The target is a putative RelE-like toxin protein from Escherichia coli.

Target sequence: MRYQVKFREDALKEWQKLDKAIQQQFAKKLKKCCDNPHIPSAKLRGIKDCYKIKLRASGFRLVYQVIDEQLIIAVVAVGKRERSDVYNLASERMR

Starting minibinder sequence: EVTYELYAEDGNEPILLDEAASRRLVRRFGRRRRRRLRRVLRRARRRPRRVQLILIDGVLIVLLIQPDEDNPGWVTVEIFIFREDEEQ

Structure prediction before any mutation:
């Protein structure tokens, strides 16, 4: 593993509310991102160095920021896509 | 202090991991993976943190969760993955 995963405390609370099956699905994807977190198709516009992980069947999203200087994947928000979605929440937290 | 929470396939309710449950969990894996899992669990005891073990569909995820002392408001999460019955 090359990158280390960190969670913002409020993102960890959102993570902890997830069913364990959903947590397992995200954990597998996060582990894979630690080898190379820069995935162009997942990059978010308007939030510096942030990317998304989508769980298609369940509708859950996870937003992480890449901090290359420290080799960190920083999880900033987890939630379902809604009208006030996880991407708006991530943008507010990154301000 | 280290706390251990085991989550199995049928529930989101944790089971406290005692020595007997730990031995049963470890025996589900082949020799190389058992050694690696024991090493991860031994490493987990070196400082206070939460350890979550999620065993679903023959895949064990181990999460080592501790506050980031250098960055207040952040938590470090280390992820380890172990698969049952996978041939190497």
């Amino acid at each position: 593993m090359r990158y280390q995963v960190k969670f913002r405390e409020d993102a960890l609370k959102e993570w902890q509310k997830l069913d364990k099956a959903i947590q397992q699905q995200f954990a597998k994807k996060l582990k894979k991102c630690c080898d190379n977190p820069h995935i162009p198709s997942a990059k978010l516009r308007g939030i510096k160095d942030c990317y998304k992980i989508k769980l298609r069947a369940s509708g859950f999203r996870l937003v992480y920021q890449v901090i290359d200087e420290q080799l960190i994947i920083a999880v900033v928000a987890v939630g379902k896509r809604e009208r006030s979605d996880v991407y708006n929440l991530a943008s507010e937290r990154m301000r | 202090e280290v706390t251990y929470e085991l989550y199995a396939e049928d529930g989101n309710e944790p089971i406290l991991l005692d020595e007997a449950a730990s031995r049963r969990l470890v025996r589900r894996f082949g020799r190389r993976r058992r050694r690696r899992l024991r090493r991860v669990l031994r490493r987990a005891r070196r400082r206070p943190r939460r350890v979550q073990l999620i065993l679903i569909d023959g895949v064990l995820i181990v999460l080592l969760i501790q506050p980031d002392e250098d960055n207040p408001g952040w938590v470090t999460v280390e992820i380890f993955i172990f698969r049952e019955d996978e041939e190497q």

All structures and outcomes here are computed predictions, and none has been tested experimentally.

The first design changes the binder's N to D at position 12, I to M at 54, V to I at 59 and T to I at 76. Originally, N12 and I54 touch target K20, V59 meets target Q24 and K28, and T76 meets target Q4. The thing to know about this set is that it slightly weakens the predicted interaction. M54 and I76 reach more of the target, but D12 loses a hydrogen bond to K20's backbone and I59 leaves K28, which may outweigh the gains. The starting design remains the incumbent, the best so far.

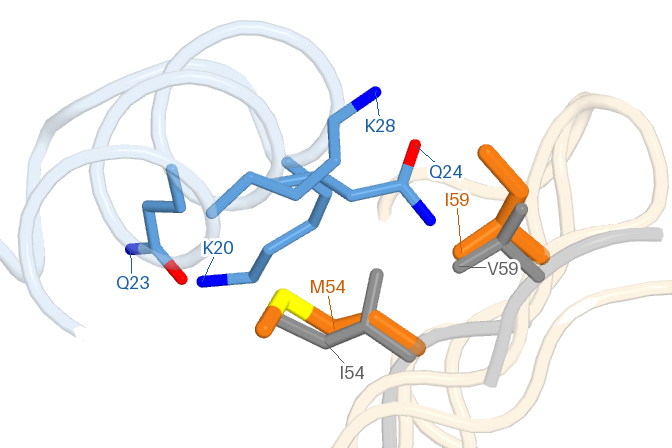
I to M at 54 and V to I at 59, with old side chains gray, new ones orange, and target K20, Q23, Q24 and K28 blue. Only one of the repeated predictions is pictured each time, with dashes for its possible hydrogen bonds; a bond that most other predictions lack is treated as absent in the text.

Next come Q to H at position 52, V to I at 59, I to V at 61 and N to D at 71. Binder V59 and I61 rest on target Q24, while the other two only graze the target. Were the binder to take these on, predicted binding would hardly change, so the incumbent stays. Both branched replacements keep Q24, and D71 forms a salt bridge with target K6, to no evident net benefit.

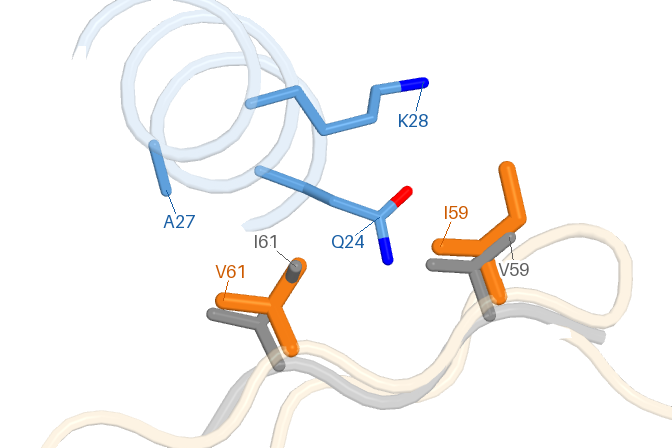
V to I at 59 and I to V at 61, beside target Q24, A27 and K28.

Three binder residues touching target K20 change together: Y to H at position 7, N to D at 12 and I to M at 54. As modeled, the trio appears to impair binding slightly. M54 keeps K20 and adds target Q23, but H7 and D12 lose their hold, suggesting that the original group suits this lysine better.

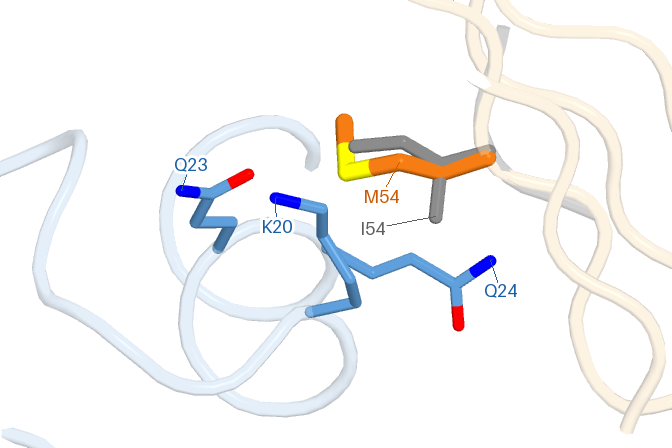
I to M at 54, with target K20, Q23 and Q24.

Another design combines I to V at position 61, N to D at 71 and T to I at 76, whose original residues lie by target Q24, K6 and Q4 respectively. The predicted interaction is essentially left alone, as is the incumbent. I76 extends to K6 while binder D68 stops resting against it, possibly an even trade.

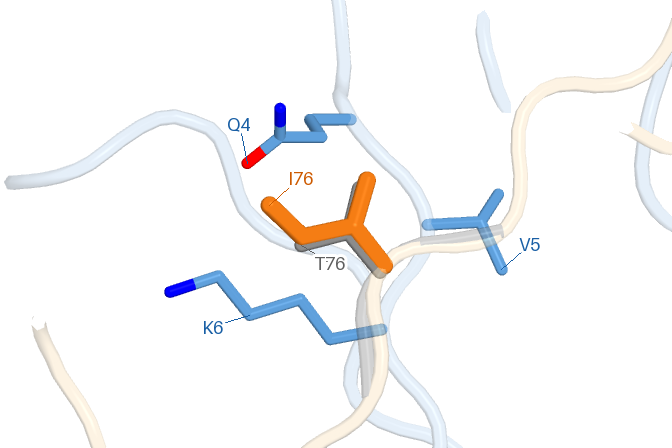
T to I at 76, with target Q4, V5 and K6.

Now take R to N at position 50, I to L at 54, I to Y at 56 and T to Y at 76. Binder R50 skims target Q16, both isoleucines touch target K20, and T76 meets target Q4. Adopting these would leave predicted binding about the same, so none is kept. L54 and Y56 shift toward target Q24 and Y76 toward target K6, apparently relocating contact without improving it.

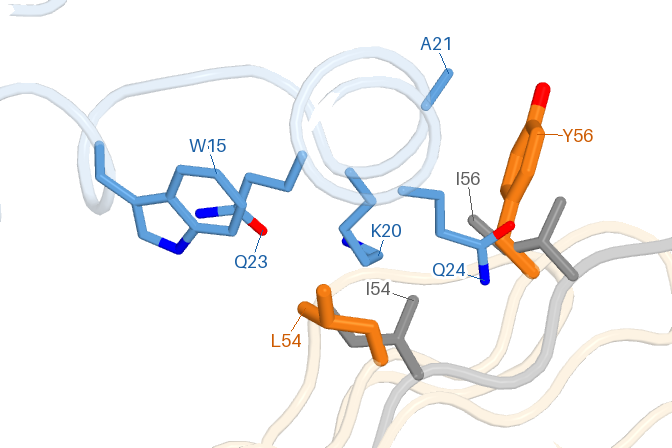
I to L at 54 and I to Y at 56, among target W15, K20, A21, Q23 and Q24.

E to N at position 9 and G to S at 11 alter binder loop residues with no lasting target contact. They come with I to V at 61 and T to I at 76, which sit on target Q24 and Q4. In the model, this set appears to enhance binding, and it becomes the incumbent. V61 adds target A27, I76 adds target K6, and S11 grazes target K20. V61 and I76 brought no gain alongside D71, so the loop may matter, though no replacement is isolated.

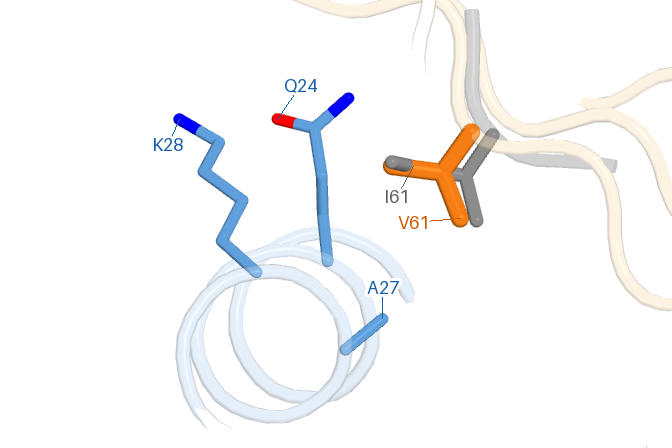
I to V at 61, with target Q24, A27 and K28.

On that background come D to N at position 10, R to G at 47, P to N at 48 and N to D at 71. Of these binder residues, only N71 even brushes the target, at K6. The predicted interaction holds level, and the incumbent stays. D71 still only brushes K6, so its earlier salt bridge looks unreliable.

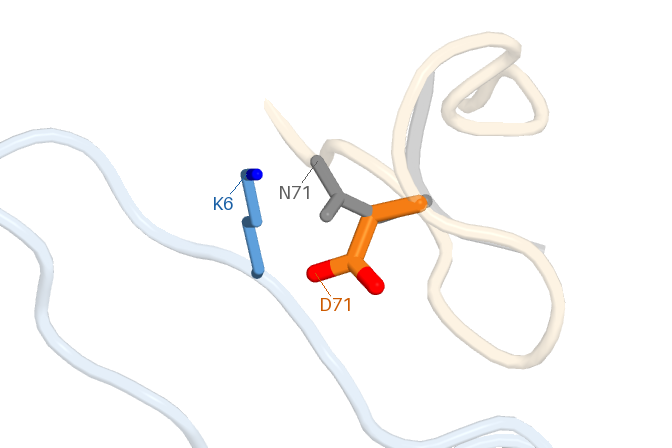
N to D at 71, near target K6.

The next replacements are N to E at position 12, Q to L at 52 and W to E at 74. Binder N12 hydrogen-bonds to target D19 and K20, Q52 skims the surface, and W74 covers target K6, F7, R8 and A74. Were the binder to accept all three, the expected result would be little change in binding, so the incumbent stands. E12 sits near the similarly negative D19. E74 keeps K6 and R8 and forms a salt bridge with K6, which may compensate for the missing ring.

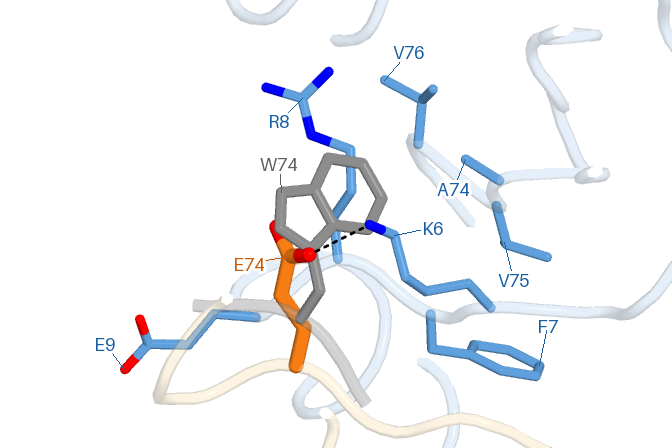
W to E at 74, with target K6 through E9 and A74 through V76.

D to N at position 10, S to T at 11 and P to D at 48 all fall in binder loops, where only S11 grazes target K20. The modeled combination probably impairs binding. None of the new residues holds the target, and binder N12 loses its hydrogen bonds, perhaps because its loop shifts.

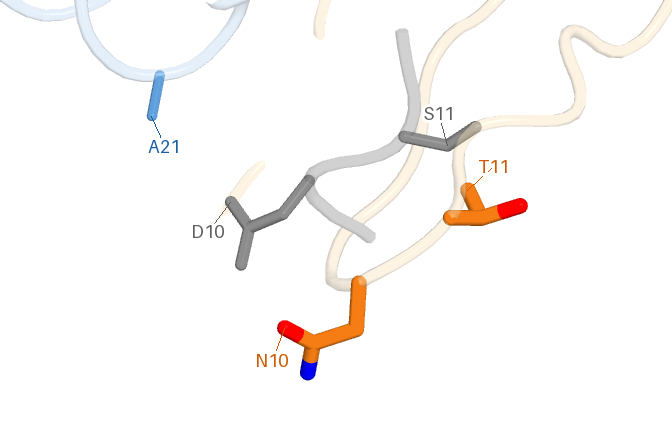
S to T at 11 and D to N at 10, with target A21.

Consider I to W at position 54, I to F at 65, G to Q at 73 and W to V at 74. Binder I54 meets target K20 and Q24, I65 grazes target L12, G73 bonds to target E9's backbone, and W74 covers the patch around target R8. This set greatly weakens the predicted interaction. Q73 keeps the backbone bond, but W54 loses its bond to Q24 and V74 touches only target K6. Valine offers neither tryptophan's breadth nor glutamate's charge, a plausible part of the loss.

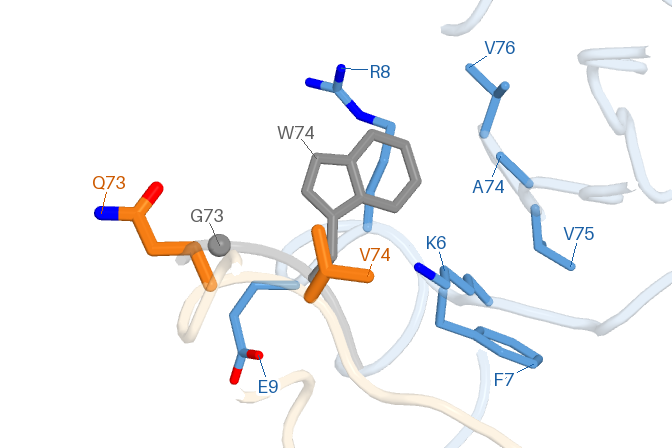
W to V at 74 and G to Q at 73, with target K6 through E9 and A74 through V76.

Y to H at position 7 and S to G at 11 change neighbors of target K20, while L to M at 63 changes a residue skimming target W15 and A27. With these, the predicted result would probably be a loss of binding. M63 settles against W15 and H7 keeps K20, but binder N12 loses its hydrogen bonds, possibly because glycine loosens the loop.

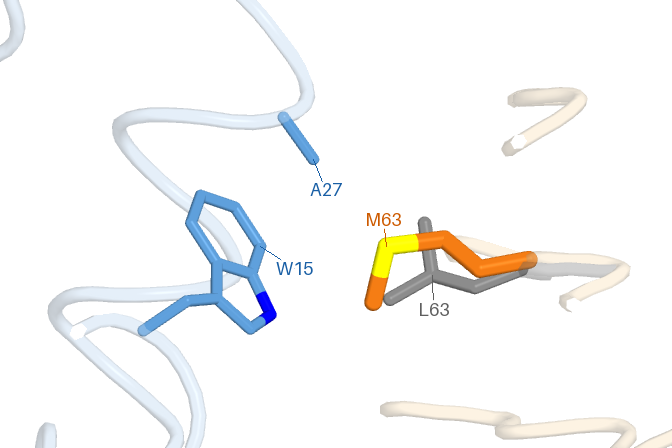
L to M at 63, with target W15 and A27.

D to N at position 10, R to A at 33 and P to N at 48 replace binder residues that make no consistent target contact. What is modeled here appears to enhance binding slightly, and all three enter the incumbent. N10 hydrogen-bonds to the backbone of target A21 as binder N12 gives up its bonds. N10 made no such contact in earlier designs, so its contribution seems to depend on context.

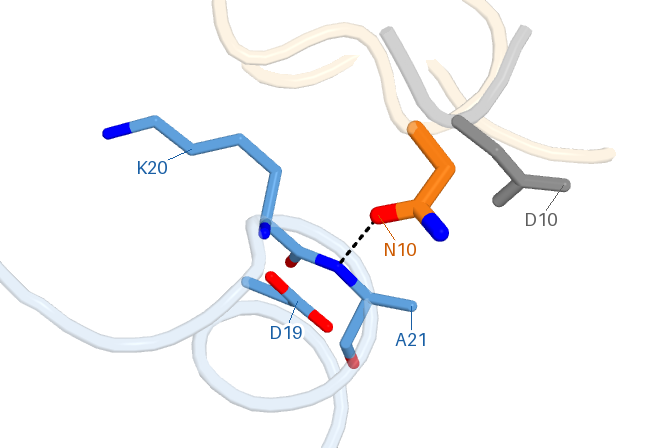
D to N at 10, with target D19, K20 and A21.

The following design has I to M at position 54, V to E at 59 and G to D at 73. Binder I54 meets target K20 and Q24, V59 lies against target Q24 and K28, and G73 bonds to target E9's backbone. Together the replacements slightly weaken the predicted interaction. E59 gains a salt bridge with K28, but M54 loses the backbone hydrogen bond to Q24 and D73 puts a negative charge beside E9. Those costs may outweigh the new bridge.

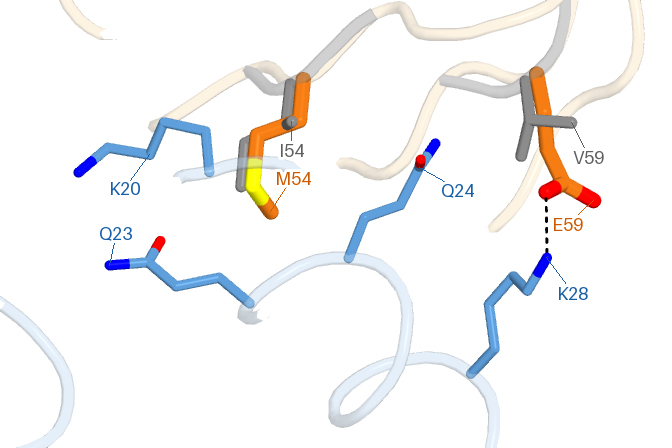
I to M at 54 and V to E at 59, with target K20, Q23, Q24 and K28.

S to L at position 22 and R to G at 47 fall in the binder's helices, and E to P at 69 in a loop, all at sites without lasting target contact. Were the binder to take them on, the predicted result would be an improvement in binding, so they are carried forward. None engages the target, although binder N12 regains its hydrogen bonds. Leucine may steady its helix and proline its loop, but the contacts do not settle the cause.

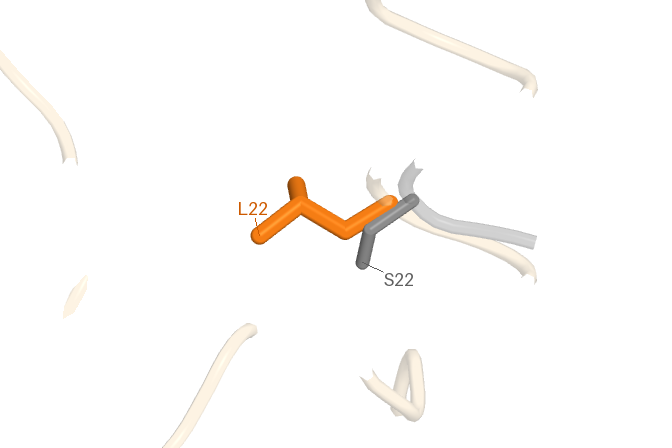
S to L at 22, with no target residue near enough to show.

Next are S to T at position 11, N to D at 48 and E to D at 78. Binder S11 grazes target K20, and the other two have no regular partner on the target. As modeled, these appear to leave binding unaffected, and the incumbent stays. T11 still grazes K20 and D78 just reaches target Q4, contacts probably too light to matter.

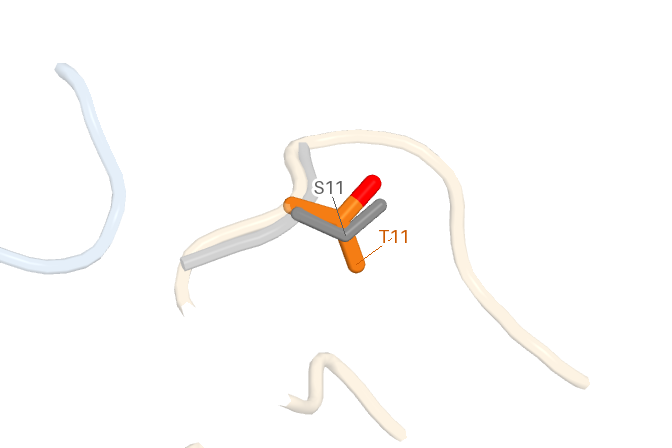
S to T at 11, with no target residue close enough to appear.

N to E at position 12 and Q to L at 52 return, now with G to D at 73. Binder N12 bonds to target D19 and K20, Q52 skims target K20 and Q23, and G73 pairs with target E9. The predicted interaction stays about level, so none is kept. E12 loses its contacts and D73 keeps its backbone bond despite the like charge on E9. L52 settles on target W15, a hydrophobic contact that may offset those drawbacks.

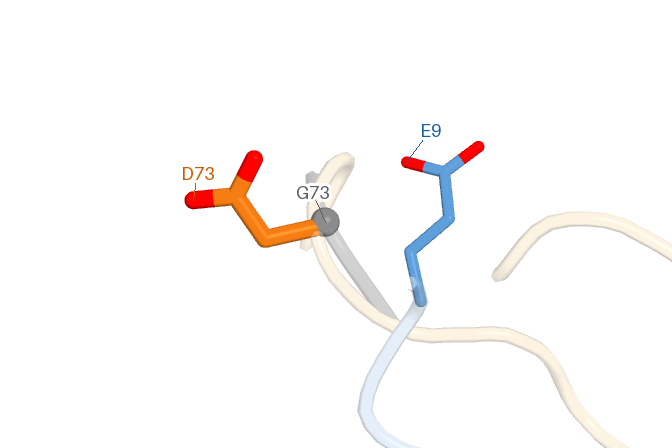
G to D at 73, beside target E9.

Now take Y to A at position 7, I to M at 54, W to V at 74 and I to T at 76. Binder Y7 and I54 touch target K20, W74 covers target K6, F7, R8 and A74, and I76 spans target Q4 and K6. The predicted result would be a large loss of binding. A7 still touches K20, but M54 leaves it, T76 leaves K6, and V74 again keeps only K6. Both large losses share that valine, making it a strong suspect, though it is never tried alone.

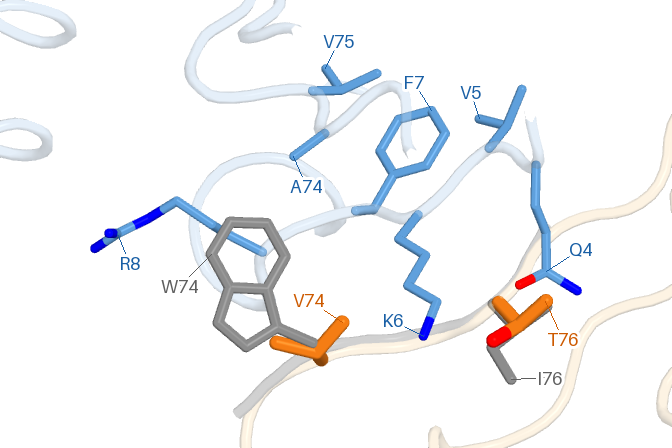
W to V at 74 and I to T at 76, with target Q4 through R8, A74 and V75.

I to T at position 76 also appears with N to D at 71 and F to D at 80. Binder I76 rests on target Q4 and K6, N71 brushes K6, and F80 has no consistent contact. Modeled binding appears unaffected, and the incumbent holds. T76 keeps only Q4, D71 drifts out of contact, and D80 forms a salt bridge with target K31. Unless that bridge hides a sizable cost, threonine is unlikely to explain the preceding drop.

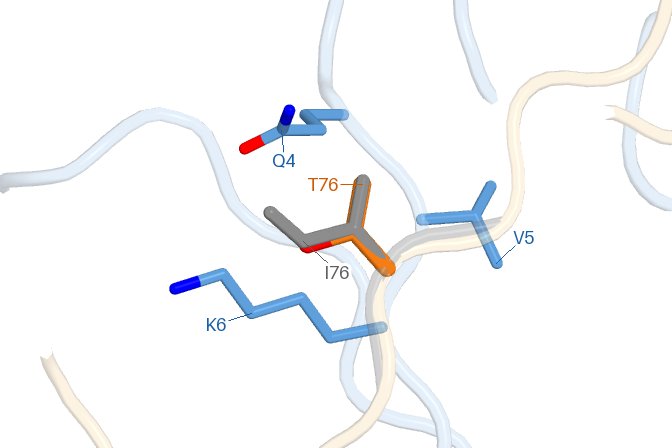
I to T at 76, with target Q4, V5 and K6.

Another design brings V to Y at position 59, W to V at 74 and I to F at 79. Binder V59 sits on target Q24, W74 on the patch around target R8, and I79 on target A27, L30 and K31. The thing to know about this set is that it weakens the predicted interaction. Y59 leans onto target K28 and F79 adds target V5, F7 and W15, but V74 once more touches only target K6. The phenylalanine's wider reach may soften the loss without making up for it.

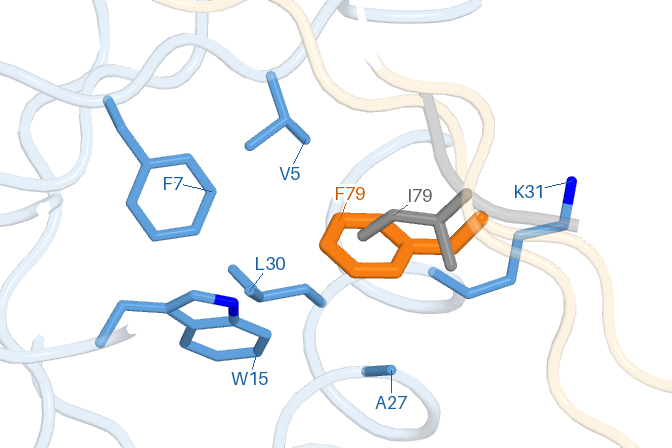
I to F at 79, among target V5, F7, W15, A27, L30 and K31.

The best design overall is the remaining incumbent, predicted to bind far better than the start. It carries E to N at position 9, D to N at 10, G to S at 11, S to L at 22, R to A at 33, R to G at 47, P to N at 48, I to V at 61, E to P at 69 and T to I at 76.

Final sequence: EVTYELYANNSNEPILLDEAALRRLVRRFGRRARRRLRRVLRRARRGNRRVQLILIDGVLVVLLIQPDPDNPGWVIVEIFIFREDEEQ

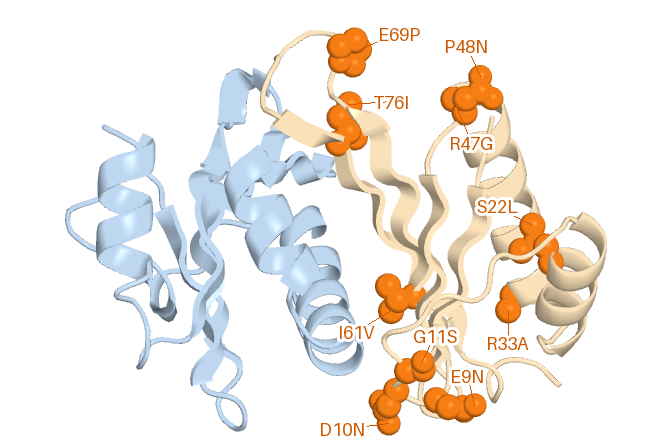
The whole final complex, with the target pale blue, the binder pale orange, and side chains that differ from the start as orange spheres.

The predictions favor a binder whose backbone at positions 73, 75 and 77 pairs with target E9, F7 and V5, with a broad tryptophan at 74 covering target K6, F7, R8 and A74. Glutamate at 74 is tolerated in one design, perhaps through its salt bridge. Along the target helix from K20 to K31, they favor branched hydrophobic side chains at binder positions 54, 56, 59, 61, 79 and 81, with Y7 resting on target K20 and a neutral N12 hydrogen-bonding nearby. Positions away from the interface deserve attention too, since one improvement comes entirely from them. The main things to avoid are valine at 74 and, less certainly, methionine at 54 or giving up tyrosine at 7. Each appears only in designs with poorer predicted binding, though always alongside other replacements.